# Nanobody mutations against an archaeal Zn-ribbon OB-fold protein

The target is a Zn-ribbon domain-containing OB-fold protein from Archaea.

Target sequence, possibly a single domain: MERFFEELGRRRFMVPRCVECGKYIYPPRDFCPFCNSRRTEWVEVEGEGTLYAFTTNPEGLHFAGKTVGIVELKEGFKVFSLINASIDELEVGQPVKLEFTEVDLGGERKIILHSFTPIQK

Starting nanobody, numbered sequentially like the target: QVQLVESGGSLVQPGGSLRLSCAASGRILLVLEMGWFRQAPGKEREFVAAIITEFGFPNYADSAKGRFTLSRDNTKNTVYLQMNSLKPDDTAVYYCAAFVFDENGKRGRFDPYWGQGTQVTVSS

All structures here are models, and whether binding rises or falls is a computed prediction that no measurement has confirmed.

## F110I and P112F

Both mutations are in the nanobody's CDR3. F110 lies against target T55 and hydrogen-bonds to it through the backbone, while P112 rests on target N57.

Computed binding goes up, and this mutant becomes the current lead. I110 loses the hydrogen bond but touches target A53, T55, G69 and I70, and F112 reaches target P58 and L61. Nanobody I52 also meets target F80, while G108 gives up a backbone hydrogen bond to target F54. The broader nonpolar packing probably outweighs the lost bonds, though either mutation could be responsible.

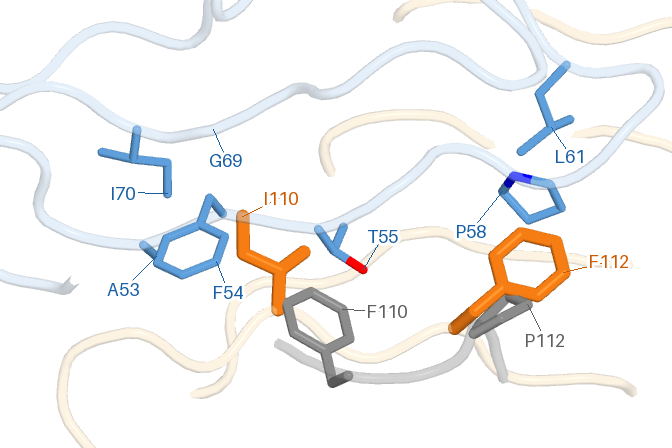
F110I and P112F near target A53, T55, P58, L61 and I70, with the old binder laid onto the new pose, old side chains in gray, new ones in orange and target residues in blue. Dashes in these pictures mark polar contacts in a single prediction; the text goes by what most predictions agree on, which may be fewer bonds.

## A50R and E54D

In CDR2, A50 only grazes target L61 and H62. E54 packs against target Y26 and forms a hydrogen bond with it.

The pair is predicted to be harmful, so the current lead stays. R50 contacts target L61 and H62 and bonds to the backbone of G60, and the shorter D54 keeps its bond to Y26 but not the packing. Nanobody F47 loses target G60, and both I52 and F55 lose target F80, although F55 picks up L113. A long arginine in place of alanine may push neighboring residues off the surface.

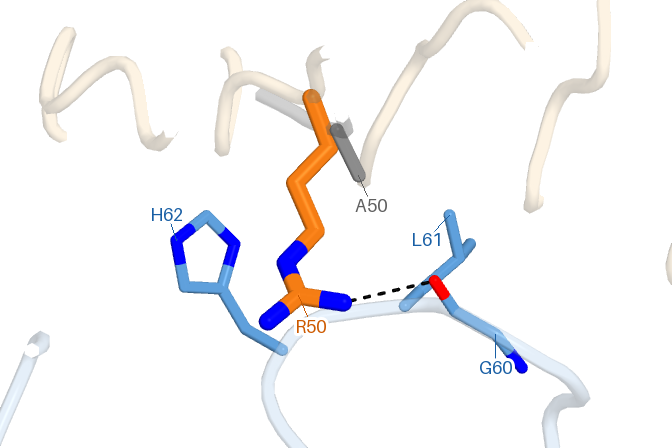
A50R beside target G60, L61 and H62.

## F101Y and I110V

CDR3 residue F101 sits on target Y52 and I70, and I110 covers target A53, T55, G69 and I70.

This mutant is expected to be a weaker binder and is set aside. Y101 touches the same residues as the phenylalanine, so its hydroxyl brings no evident gain. V110, one carbon smaller than isoleucine, retains only target T55, and nanobody F55 slips off target F80. Underfilling the patch at position 110 is a plausible cause.

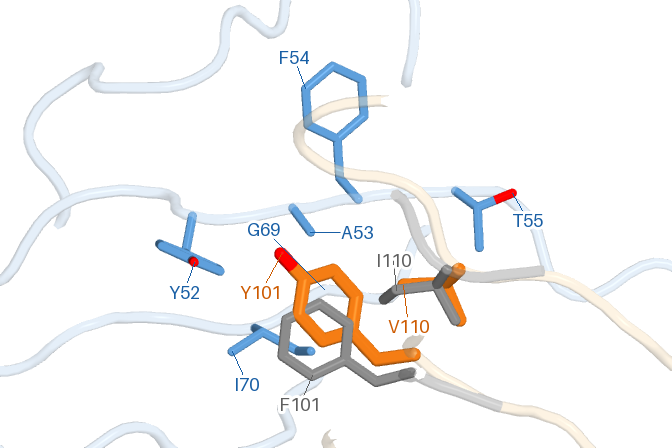
F101Y and I110V with target Y52, A53, T55, G69 and I70.

## L32F and E33L

These neighbors belong to CDR1. L32 leans on target F80, while E33 touches target L61 and hydrogen-bonds to both the side chain and the backbone of target H62.

Computed binding goes down, and neither mutation is kept. The mutant has no reliable pose from which to read contacts. A leucine side chain cannot form the glutamate's hydrogen bonds, which may explain the result, but the bulkier F32 could also be crowding target F80.

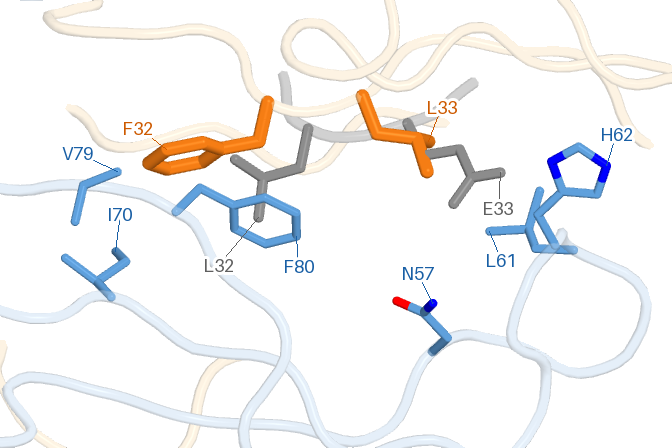
L32F and E33L near target L61, H62, I70 and F80.

## I52Y and N59D

In CDR2, I52 is tucked against target H62, F63 and F80, and N59 also contacts target H62.

The prediction is that these mutations are very harmful, leaving the current lead in place. The model cannot settle on a complex. Tyrosine may be too large for a site bordered by three rings, and aspartate adds a charge that may be poorly accommodated; the two effects cannot be separated.

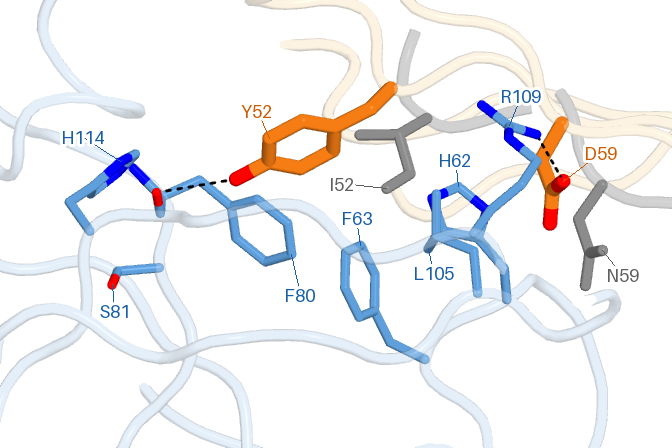
I52Y and N59D with target H62, F63, F80 and L105.

## P58I and F101L

CDR2 residue P58 makes a backbone hydrogen bond to the target's R109. In CDR3, F101 lies on target Y52 and I70.

The result is expected to be a stronger binder and takes over as the current lead. The mutated residues themselves touch little: I58 brushes target H62, and L101 holds only target Y52. However, nanobody E54 now packs against target V79 and F80 and bonds to the F80 backbone. Meanwhile, nanobody F47 and I110 lose target G60 and G69, respectively, and F57 loses a backbone bond to target H62. Removing the rigid proline or the aromatic ring may let the loops reseat, with the new E54 contacts making up for the losses.

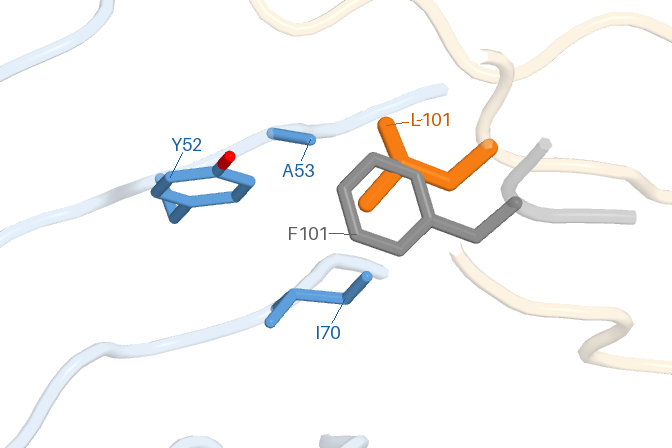
F101L beside target Y52, A53 and I70.

## E33L, A50L, F57W and I110M

Nanobody E33 hydrogen-bonds to target H62, and A50 touches target L61. F57, in CDR2, spreads across target F5, L105, R109, I111 and L113, while I110 rests on target A53, F54 and T55.

Computed binding drops sharply, and the set is dropped with it. No dependable pose emerges. This mutant removes a hydrogen-bonding group, enlarges two interface side chains and swaps a branched one for a flexible one, so there are several possible causes. Both mutants carrying E33L have fared poorly, which suggests that target H62 needs a polar partner.

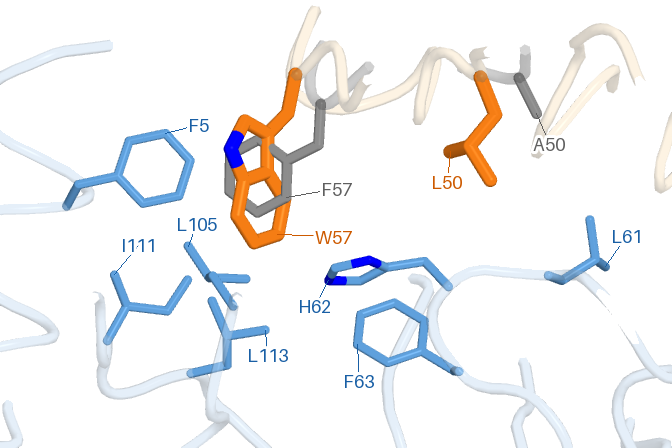
A50L and F57W near target F5, L61, H62, L105, I111 and L113.

## L30V and I51N

Both residues are marginal to the interface. L30, in CDR1, just reaches target I70, and I51, in CDR2, skims target H62.

Together the mutations are predicted to be harmful and are not carried forward. V30 has no persistent target contact, N51 still skims H62, and nanobody F112 gains target E59. These small shifts do not explain the outcome. Position 51 usually points into a nanobody's core, where asparagine might support CDR2 less well.

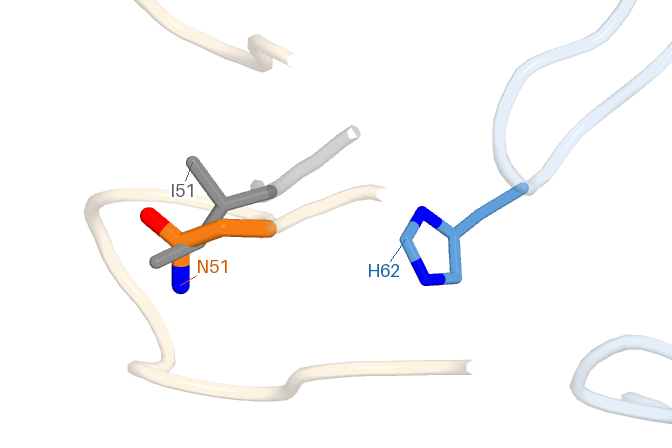
I51N next to target H62.

## L29V, L101G, G108L and F112W

CDR1 residue L29 is in faint contact with target Y52, on which L101 packs. In CDR3, G108 lies at the fringe of target Y52, A53, F54 and V92, and F112 has no consistent partner in this model.

A much weaker binder is expected, so the current lead is unchanged. The placement of the nanobody becomes uncertain. Glycine at 101 removes the side chain that covers target Y52 and may loosen the loop, while leucine at 108 may need more room than exists. Neither is tested on its own.

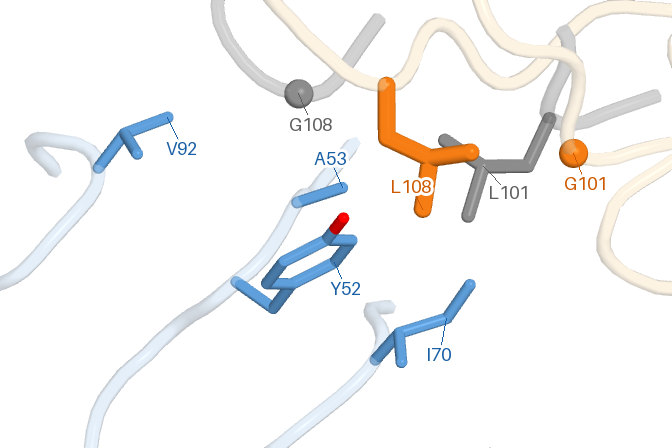
L101G and G108L with target Y52, A53, I70 and V92.

## A50F, I51R, I58E and I110L

In CDR2, A50 contacts target L61, while I51 and I58 lightly touch target H62. In CDR3, I110 sits on target A53, F54 and T55.

This combination is predicted to be strongly harmful and is discarded. It yields no trustworthy model of the complex. Like the other two mutants that enlarge A50, it may overfill the space beside target L61. An arginine at the probably inward-facing position 51, the added glutamate or the different branching of L110 could matter as well.

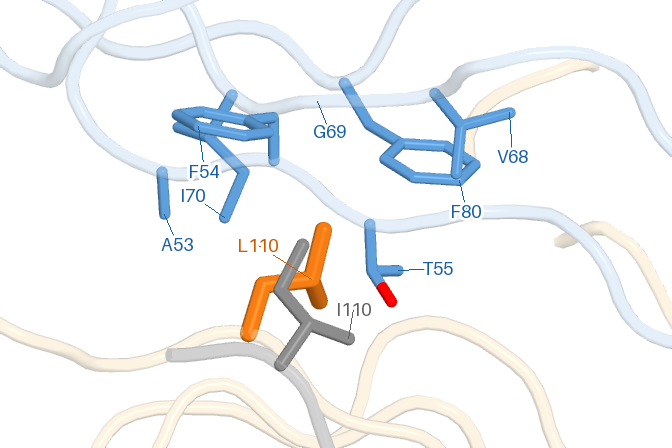
I110L near target A53, F54, T55, G69 and I70.

## E33D, F55L, F57L and G108A

Nanobody E33 bonds to target H62. In CDR2, F55 packs against target F5, F80 and H114, and F57 against target F5, L105, R109, I111 and L113. G108 grazes target Y52, A53, F54 and V92.

Computed binding goes up by a large margin, making this mutant the current lead. D33 bonds to both the side chain and the backbone of target H62 and contacts L61 and F80. L55 fits against target F4, F5 and H114, L57 keeps L113 and forms a backbone bond to H62, and A108 just brushes Y52. Nanobody N59 gains target L105 and I110 regains G69, although K65 comes near the like-charged target R109.

The shorter acid and the two leucines may allow a closer fit around target H62. With four simultaneous changes, no single one can take the credit.

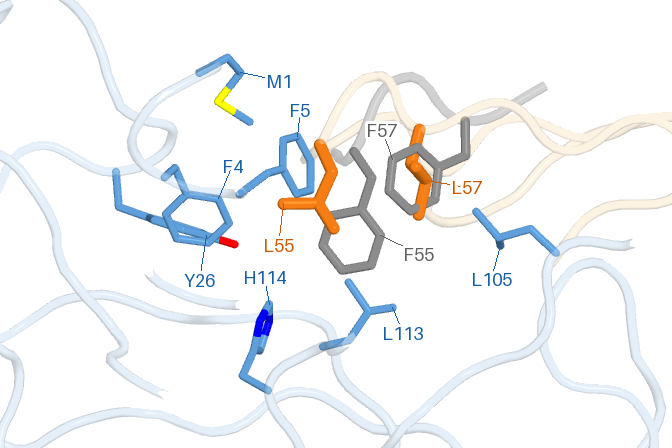
F55L and F57L among target M1, F4, F5, L105, L113 and H114.

## L29F and F112D

L29, in CDR1, now has no stable contact with the target. F112, in CDR3, lies against target E59 and L61.

The mutations are predicted to be very harmful, and the current lead stands. No well-defined pose is found. Aspartate removes a nonpolar surface from target L61 and brings a negative charge toward E59, which is likely to be unfavorable. The larger F29 might also disturb the shape of CDR1.

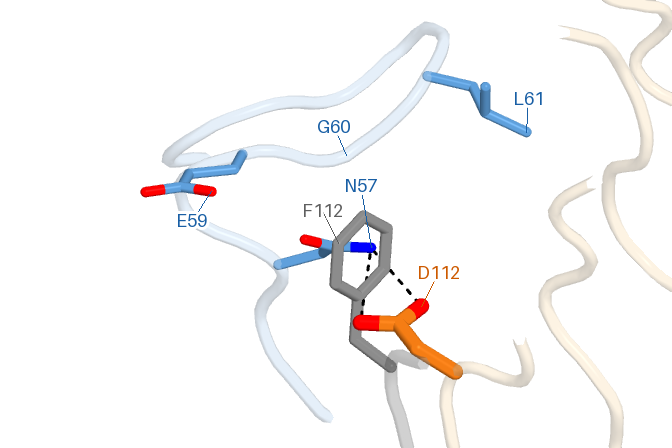
F112D near target N57, E59, G60 and L61.

## F99L and R107T

Both positions are in CDR3. F99 contacts target T55, E59 and V68, whereas R107 has no lasting partner on the target.

A stronger binder is expected, and both mutations pass into the current lead. L99 packs against target F80 instead of the phenylalanine's partners, and framework residue W114 of the nanobody gains target E59. T107 remains out of contact. The smaller side chain at 99 may help the surfaces close together, though an indirect effect of losing the arginine is also possible.

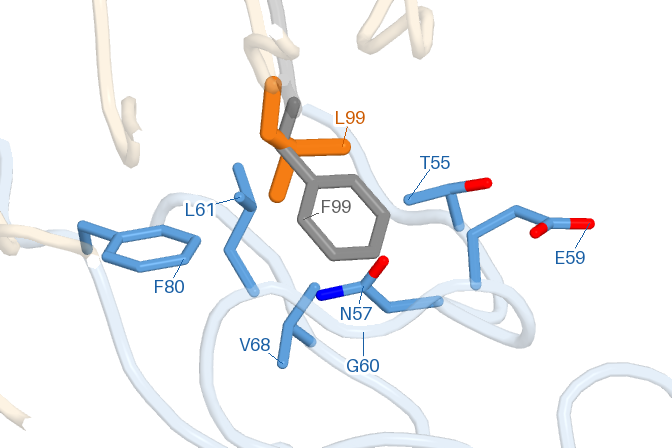
F99L with target T55, E59, V68 and F80.

## G105P and K106R

Neither G105 nor K106, both in CDR3, makes steady contact with the target.

This pair is predicted to be harmless, with computed binding about the same, and the current lead is retained. P105 and R106 also stay clear of the target. This stretch of loop probably tolerates them because it lies outside the interface.

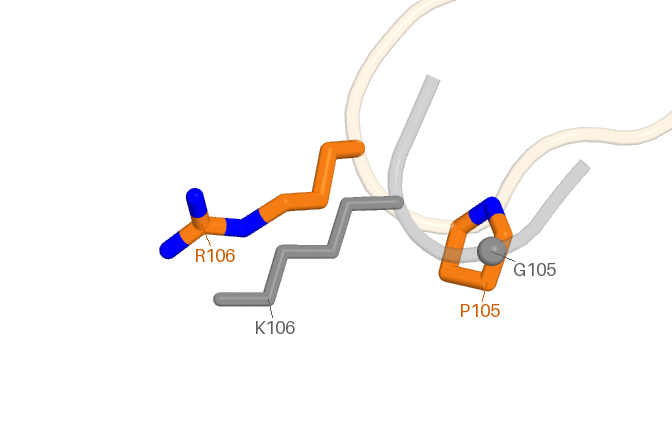
G105P and K106R, with no target residue close enough to be drawn.

## L101F and F112D

In CDR3, L101 packs against target Y52 and I70, and F112 against target E59 and L61.

Computed binding goes down, so these mutations are left out. F101 has the same partners as the leucine. D112 touches target P58 and E59 and bonds to the E59 backbone, but leaves L61. Nanobody N59 and E103 gain hydrogen bonds to target H62 and Y52, respectively, while I52 loses target F80 and L55 loses target M1 and H114. The added polar contacts apparently do not compensate for the lost packing. Because a pose survives here, F112D does not always prevent one.

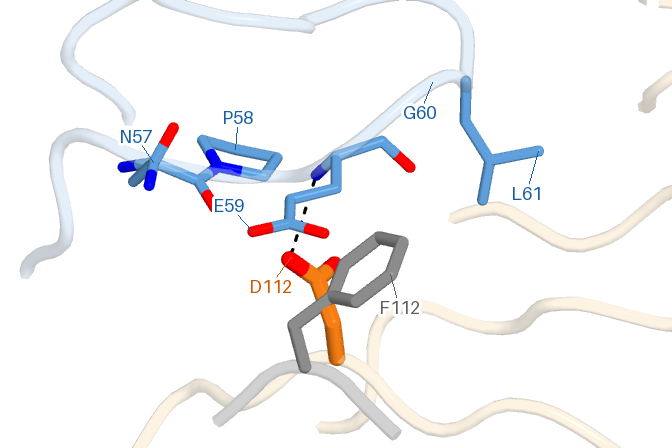
F112D beside target P58, E59, G60 and L61.

## The resulting design

The best design is the lead reached with F99L and R107T: QVQLVESGGSLVQPGGSLRLSCAASGRILLVLDMGWFRQAPGKEREFVAAIITELGLINYADSAKGRFTLSRDNTKNTVYLQMNSLKPDDTAVYYCAALVLDENGKTARIDFYWGQGTQVTVSS

It carries E33D, F55L, F57L, P58I, F99L, F101L, R107T, G108A, F110I and P112F. It is expected to be a much stronger binder than the starting nanobody, and its interface is modelled with confidence.

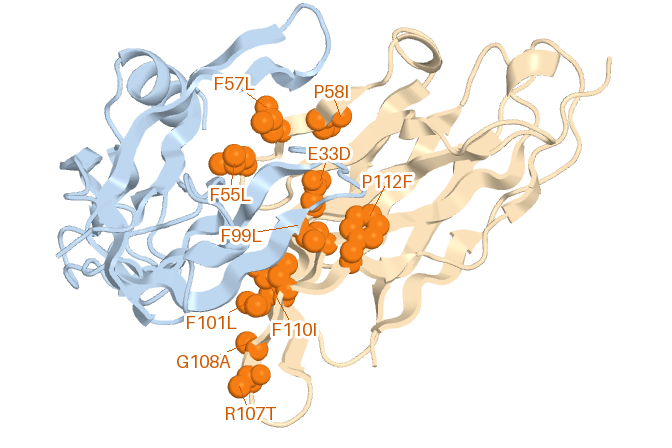
The whole final complex, with the target in pale blue, the nanobody in pale orange and side chains that differ from the start as orange spheres.

## What the target wants from a binder

The predictions favor a few hydrogen bonds set among compact hydrophobic side chains. Target H62 takes bonds from a short acid at nanobody position 33 and from the backbone of 57, while nanobody E54 bonds to target Y26 and the F80 backbone. Target L61 is surrounded by nanobody F37, F47, A50 and F112, and target F80 by nanobody L32, I52 and L99.

Farther out, the models favor leucine at nanobody position 55 against target F4, F5 and H114, at 57 against target L105, and at 101 against target Y52 and I70. Isoleucine at 110 suits the strand surface formed by target A53, F54, T55, G69 and I70.

The predictions argue against leucine at nanobody position 33, enlarging A50 or I52, polar residues at 51, shrinking I110 and placing an acid at 112. Every mutant changes several residues at once, so these preferences are inferences from combinations.